# Replacements in a minibinder against a DUF2750 domain-containing protein

The starting design is a 65-residue minibinder that rests its helices against a DUF2750 domain-containing protein from Acinetobacter gerneri and pairs a short C-terminal strand with a target strand.

Target sequence: MKNPYQRKTSAKSKKSQSILSPKDAYIQFLNKICHQACVYSIYNNGWTISTLVSGERAFPFWQSETLARLVLQGQWADFEIREISFKDLIERVLPYIKQQHISVALDISPDGKYLPSNADSLMIDLKRYLYLLKRTDPQLFSNQVLPEPRKLRINF

Starting design: MKKLPPEVLRPIIRRFARRYRRLGPEKGAPYYRRMYRFIKRYGSPEILAEFFRAAMKANSEQFKI

Folding the sequences together gives this model.
Amino acid sequence: MKNPYQRKTSAKSKKSQSILSPKDAYIQFLNKICHQACVYSIYNNGWTISTLVSGERAFPFWQSETLARLVLQGQWADFEIREISFKDLIERVLPYIKQQHISVALDISPDGKYLPSNADSLMIDLKRYLYLLKRTDPQLFSNQVLPEPRKLRINF
Amino acid sequence: MKKLPPEVLRPIIRRFARRYRRLGPEKGAPYYRRMYRFIKRYGSPEILAEFFRAAMKANSEQFKI
């Protein structure tokens, strides 16, 4: 009992656990936007980029309009939730925010929590996830809504 | 824990937003953190969302891509 660095976790009772870890929440985000082939952000005469409390500039993305709406409730008459197609995300939005040194904030909640990311990491992870989907669900690529993963440029 | 009414909290949020904009995100971070704790303690989830939304707008910028 005198070694504070040897703690036992109560992981044995995790069978009924429904709380997603940050890693699992991130994978769920990737899965959702790949399957729906779009992501959501906020717009008011331009895409809105918010500065986080750390001083970091971040482009927000939400996996659903519903989640974005939770943050944008009330008197946001000047702001709208807009869909960004997966194609536009890959070909225009992520390259732009990388060039401008803007980071990424995923699924910002009303209490200000979010999944941190950046353009490089998100692009790499989307490409890897698309390779996985190409093997497991190849029909998702038959309608040309999702890009072929081999065509994604990582060094954009 | 007692919640304050919206007519008390919303003017506070508006004053916060004006000052936070002037300070900028770096100098304003301690002020944001104090106000976040206050609003979270005394406001409903709806009011907390209004506070966060005001903070986002105060130090936001718009980009055309």

All structures and outcomes here come from modelling, with no experimental test. Every replacement is in the binder, and each variant is built on and compared with the running best, initially the starting design.

## E61D

Does binding get better or worse with E61D?

Prediction: Worse, most likely. In the binder's strand, E61 pairs backbones with target I49 and forms a salt bridge with target R57. The variant has no reliable pose, but aspartate keeps the charge on a shorter side chain, so reach may matter.

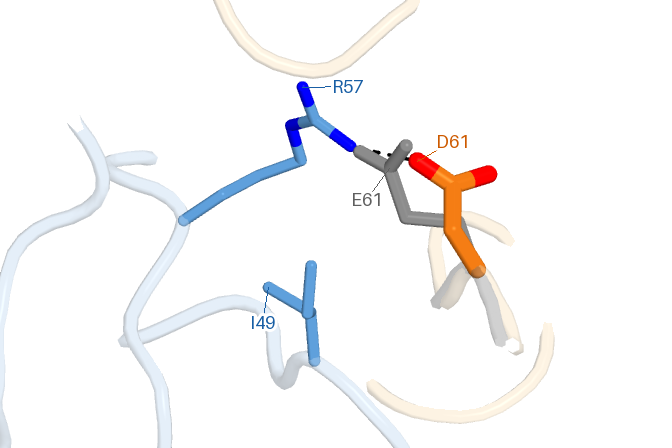
E61D beside target I49 and R57, with the old side chain gray, the new one orange and target residues blue. Each close-up shows one of several predicted models, with close polar atoms joined by dashes; only those that persist from model to model count as bonds in the text.

## I65Q

Does I65Q help or hurt?

Prediction: It hurts. The binder's last residue, I65, lies against target W47, R92, V93 and Y96. The variant cannot be placed with confidence; polar glutamine probably suits this largely hydrophobic patch poorly.

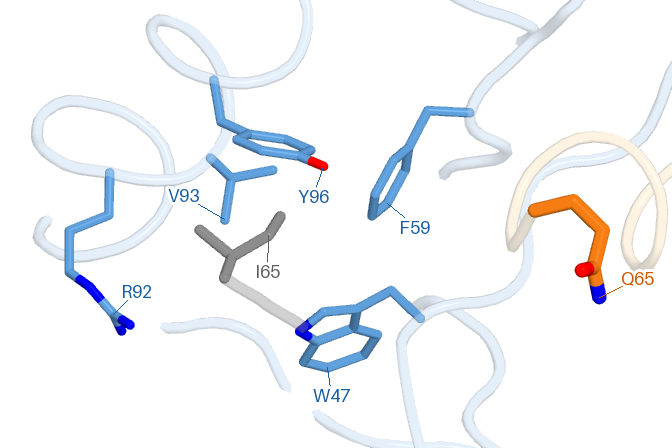
I65Q, overlaid on the earlier pose, with target W47, R92, V93 and Y96.

## F52M+E61K

Is F52M+E61K likely to harm binding?

Prediction: Yes, it is likely harmful. F52, in the binder's third helix, contacts target V71, I108 and G112. Methionine removes its ring, while lysine at 61 could repel target R57. The pose is uncertain, and either replacement could be responsible.

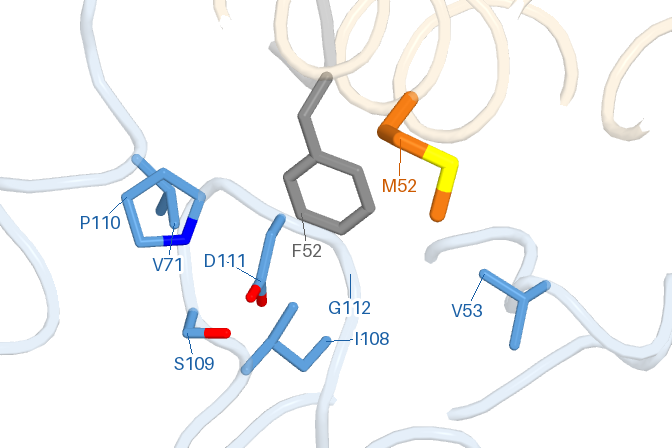
F52M with target V71, I108 and G112.

## F63R

Does F63R leave binding unchanged?

Prediction: No, binding goes down. F63 pairs backbones with target W47 and rests its ring on target I49 and Y96. No dependable pose emerges for arginine, whose charge would probably be costly to bury there.

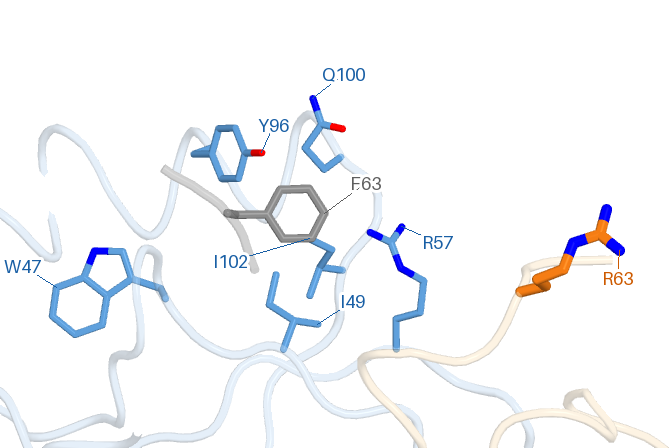
F63R, overlaid on the earlier pose, with target W47, I49 and Y96.

## Q62K

Does the Q62K variant gain or lose affinity?

Prediction: It loses affinity. Q62, in the binder's strand, touches target G46 and hydrogen-bonds to target T48. The variant's placement is unclear, but lysine may be unable to reproduce the amide's hydrogen bond.

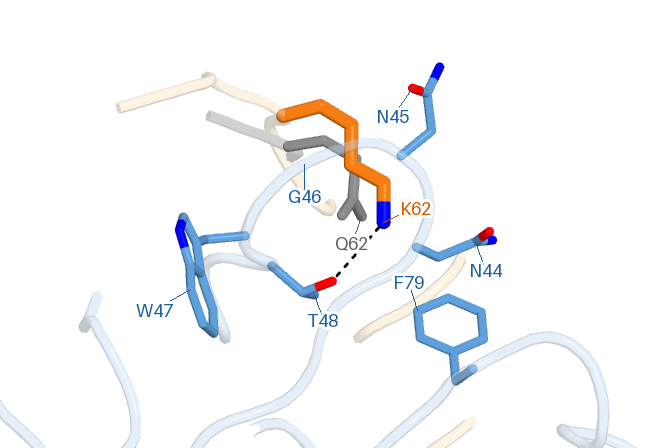
Q62K with target G46, T48 and F79.

## E61G+I65Q

Is binding better or worse with E61G+I65Q?

Prediction: Probably worse, and the pose is unresolved. Glycine removes the side chain that pairs with target R57 and may loosen the binder's strand. I65Q is already unfavorable alone, so glycine's share is unknown.

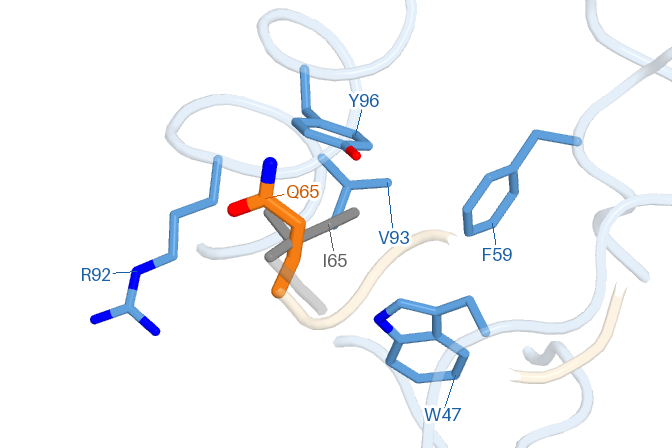
I65Q with target W47, R92, V93 and Y96.

## F52R

Does F52R help or hurt?

Prediction: It hurts, and the model settles on no clear pose. Arginine brings a charge to where the ring meets target V71 and I108. This spot seems to prefer phenylalanine's flat, nonpolar surface, which the earlier methionine also lacks.

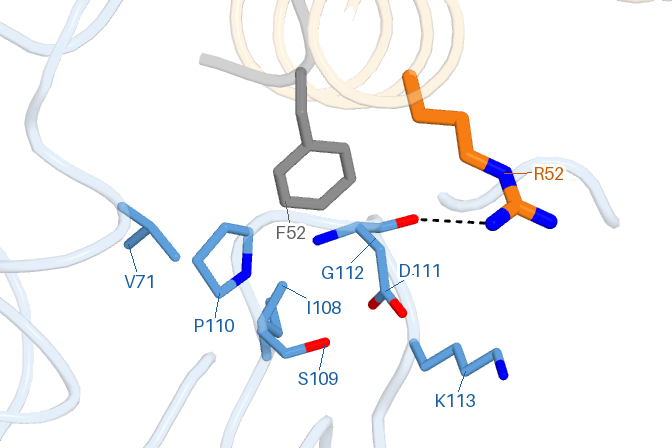
F52R with target V71, I108 and G112.

## Y36F

Is Y36F likely to be harmful?

Prediction: No, it is likely neutral, though an uncertain pose leaves doubt. Y36, in the binder's second helix, hydrogen-bonds to the backbone of target D111. Phenylalanine lacks the necessary hydroxyl, suggesting that this bond contributes little. The starting design remains the running best.

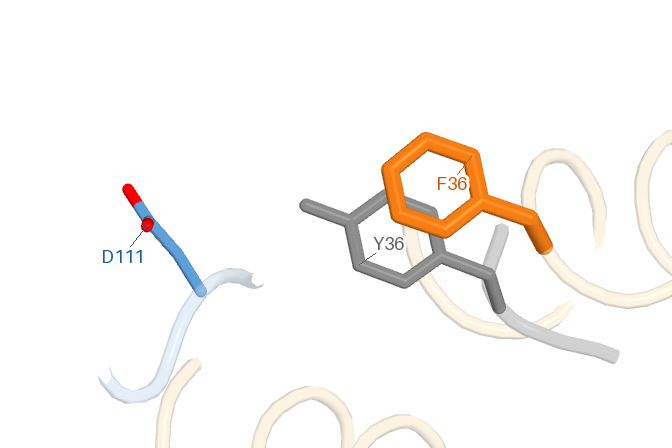
Y36F with target D111.

## N59S+Q62E

Does N59S+Q62E leave binding as it is?

Prediction: No, binding falls. N59, in the loop before the binder's strand, only grazes target I49, S50 and T51. Glutamate at 62 keeps glutamine's shape but cannot donate a side-chain hydrogen bond to target T48. That could matter, but there is no trustworthy pose and the replacements are not separated.

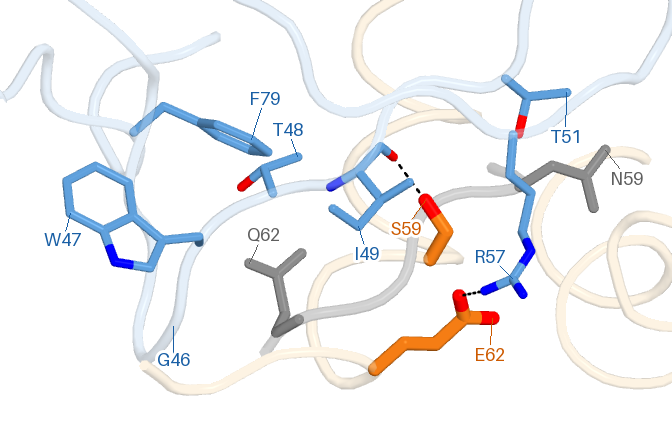
N59S+Q62E with target G46, T48, I49 and T51.

## Y32R

Does the Y32R variant gain or lose affinity?

Prediction: It gains affinity. Y32, in the binder's second helix, leans on target V53. Arginine keeps that contact and adds a hydrogen bond to the V53 backbone, a plausible source of the gain, since its long side chain ends in donors suited to a carbonyl. Binder F52 also shifts from target I108 to D111. This variant becomes the running best.

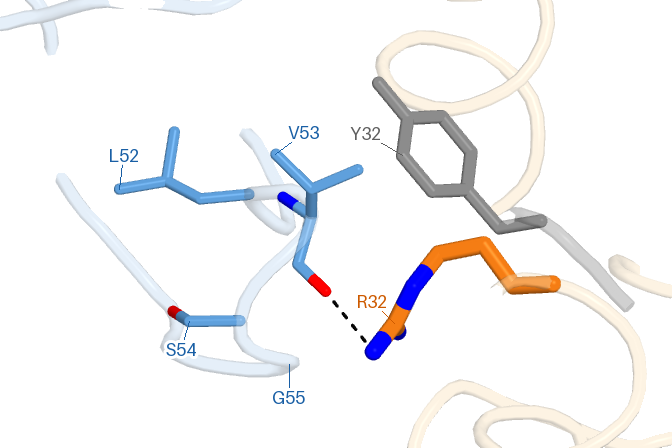
Y32R with target L52, V53, S54 and G55.

## P25Y+F63R

Does binding get better or worse with P25Y+F63R?

Prediction: Much worse, most likely. P25, in a binder loop, touches target T51, and tyrosine is bulkier and leaves the backbone freer. Arginine again removes the F63 ring, here nestled among target I49, F59, Y96 and I102. The pose is unreliable, and since F63R is unfavorable alone, P25Y cannot be judged.

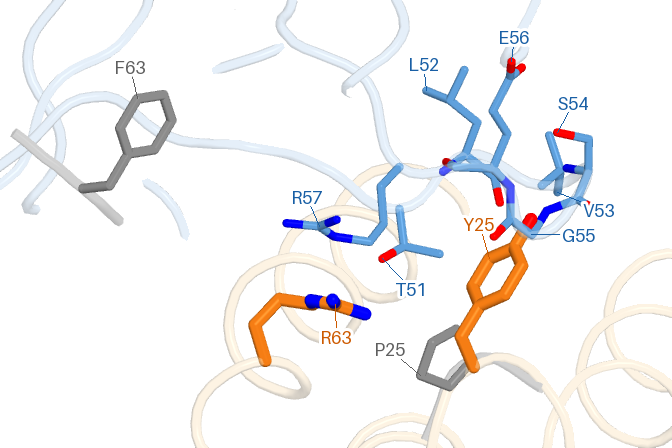
P25Y+F63R, overlaid on the earlier pose, with target T51, V53 and R57.

## Y42R+L48Y

Does Y42R+L48Y help or hurt?

Prediction: It helps greatly. Position 42, in the binder's second helix, has no lasting target contact before or after. In the third helix, L48 has none in the running best, whereas the larger tyrosine reaches target D111.

Nearby, binder F52 returns from target D111 to I108, and binder M56 gains a backbone hydrogen bond to target S50 and contact with target L52. Binder R32 stops leaning on target V53 but keeps its hydrogen bond. The third helix may be better seated, although neither replacement can be credited alone. Both join Y32R in the running best.

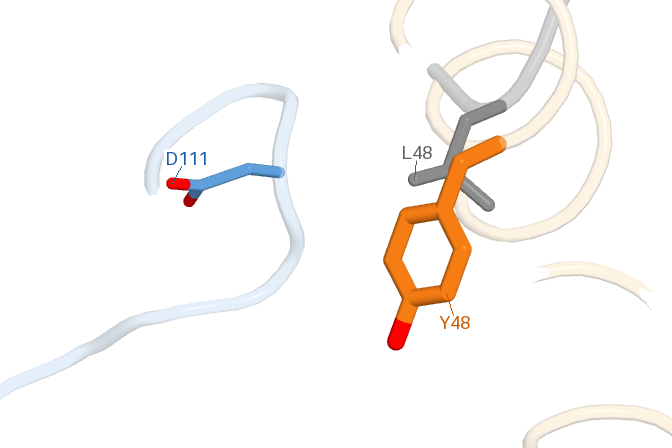
L48Y with target D111.

## Q62L

Is Q62L likely to harm binding?

Prediction: Yes, it probably does. Leucine preserves glutamine's contacts with target G46 and F79 but loses the hydrogen bond to target T48. Binder M56 also leaves target V71, and binder K57 loses its bond to the target Q75 backbone. Together with the lysine and glutamate variants, this points to a preference for a neutral amide.

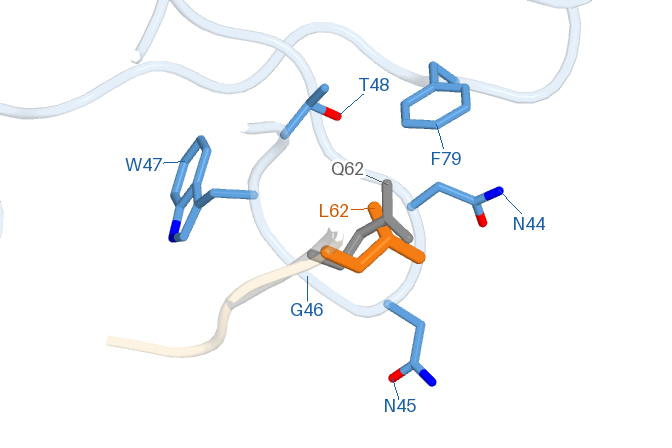
Q62L with target G46, T48 and F79.

## A54L

Does A54L leave binding unchanged?

Prediction: Yes, essentially. A54, in the binder's third helix, just brushes target Q75, and the larger leucine rests against it. However, binder N59 loses its backbone pairing with target T51, and binder S60 its contact with target S50. These changes may cancel, and the running best keeps alanine.

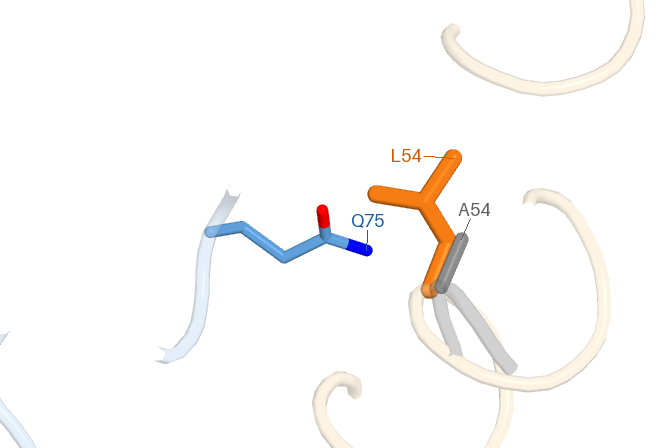
A54L with target Q75.

## R53Y

Does the R53Y variant gain or lose affinity?

Prediction: It loses affinity. R53, in the binder's third helix, lies along target V71, Q73 and W76, with its backbone hydrogen-bonded to W76. Of these, tyrosine keeps only V71, turning toward target P110 and bonding to the target S109 backbone.

Binder R32 and F51 gain contact with target V53, and binder A49 moves from target P110 to D111, but binder Y48 loses target D111 and binder M56 loses target V71. A rigid ring seems to seat the helix less well than arginine's long, flexible side chain.

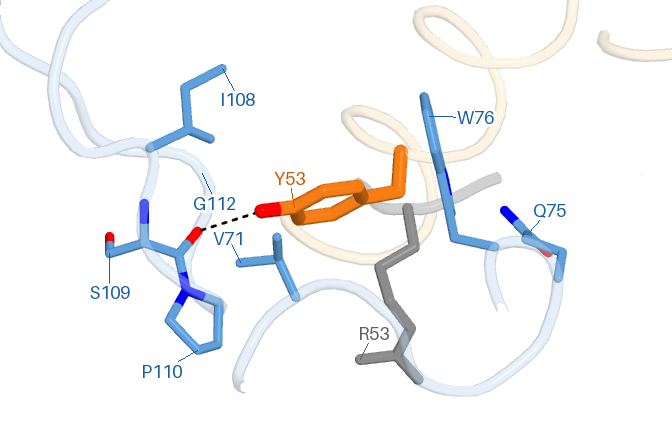
R53Y with target V71, W76, S109 and P110.

## R53M+E61L

Is binding better or worse with R53M+E61L?

Prediction: Most likely far worse. Methionine retains target V71 and W76 but loses Q73. Leucine keeps the backbone pairing with target I49 but merely touches target R57, without a salt bridge. Binder E50 gains a backbone hydrogen bond to target Q75, while binder M56 and N59 lose theirs to target S50 and T51, and M56 leaves target V71. The lost salt bridge fits the other results at 61, but the blame cannot be divided.

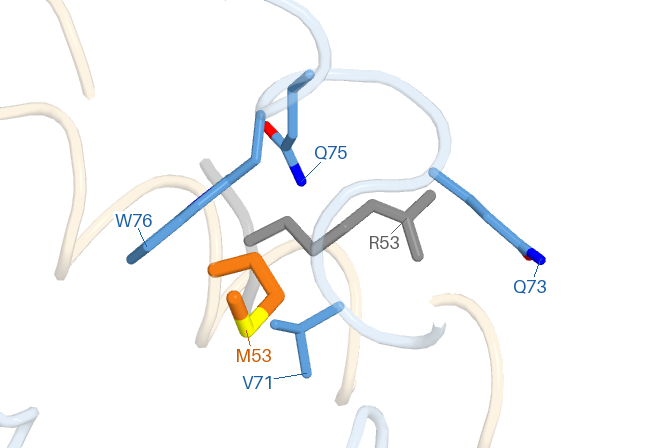
R53M with target V71, Q73 and W76.

## R32E

Does R32E help or hurt?

Prediction: It hurts badly, leaving no credible pose. Glutamate cannot donate the hydrogen bond that arginine makes to the target V53 backbone. It also lacks the original tyrosine's broad packing surface, and its negative charge may be unwelcome beside a carbonyl.

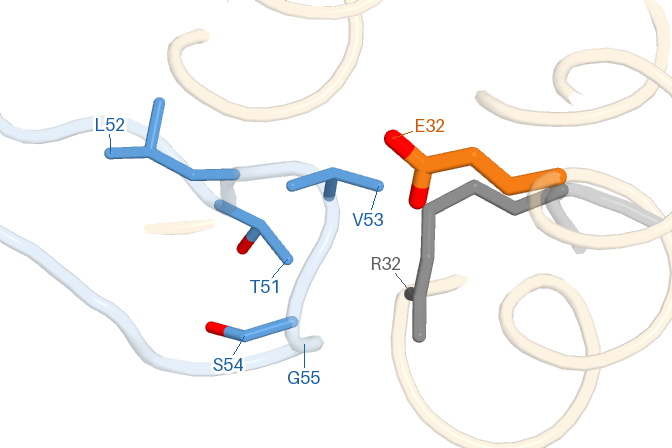
R32E, overlaid on the earlier pose, with target L52, V53 and S54.

## What the target wants from a binder

The best design overall carries Y32R+Y42R+L48Y. It has a confidently modelled interface and is predicted to bind far better than the starting design.

Final design: MKKLPPEVLRPIIRRFARRYRRLGPEKGAPYRRRMYRFIKRRGSPEIYAEFFRAAMKANSEQFKI

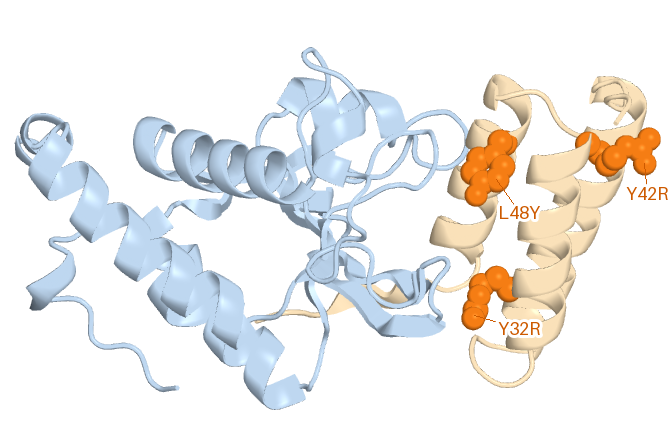
The final complex, with the target pale blue, the binder pale orange and side chains that differ from the start as orange spheres.

The predictions favor a binder strand paired with target W47 and I49. Along it, they favor glutamate at 61 to reach target R57, glutamine at 62 to bond with target T48, and hydrophobic F63 and I65 to cover the patch around target Y96.

In the binder's helices, they favor arginine at 32 as a donor to the target V53 backbone, phenylalanine at 52 against target I108, and arginine at 53 along target V71, Q73 and W76. Tyrosine at 48, against target D111, is supported only together with R42. The hydroxyl at 36 and extra bulk at 54 appear to matter little.

The predictions argue against putting charged or polar side chains on the hydrophobic patches, shortening E61, giving up the Q62 amide, or placing tyrosine at 53 or a negative charge at 32.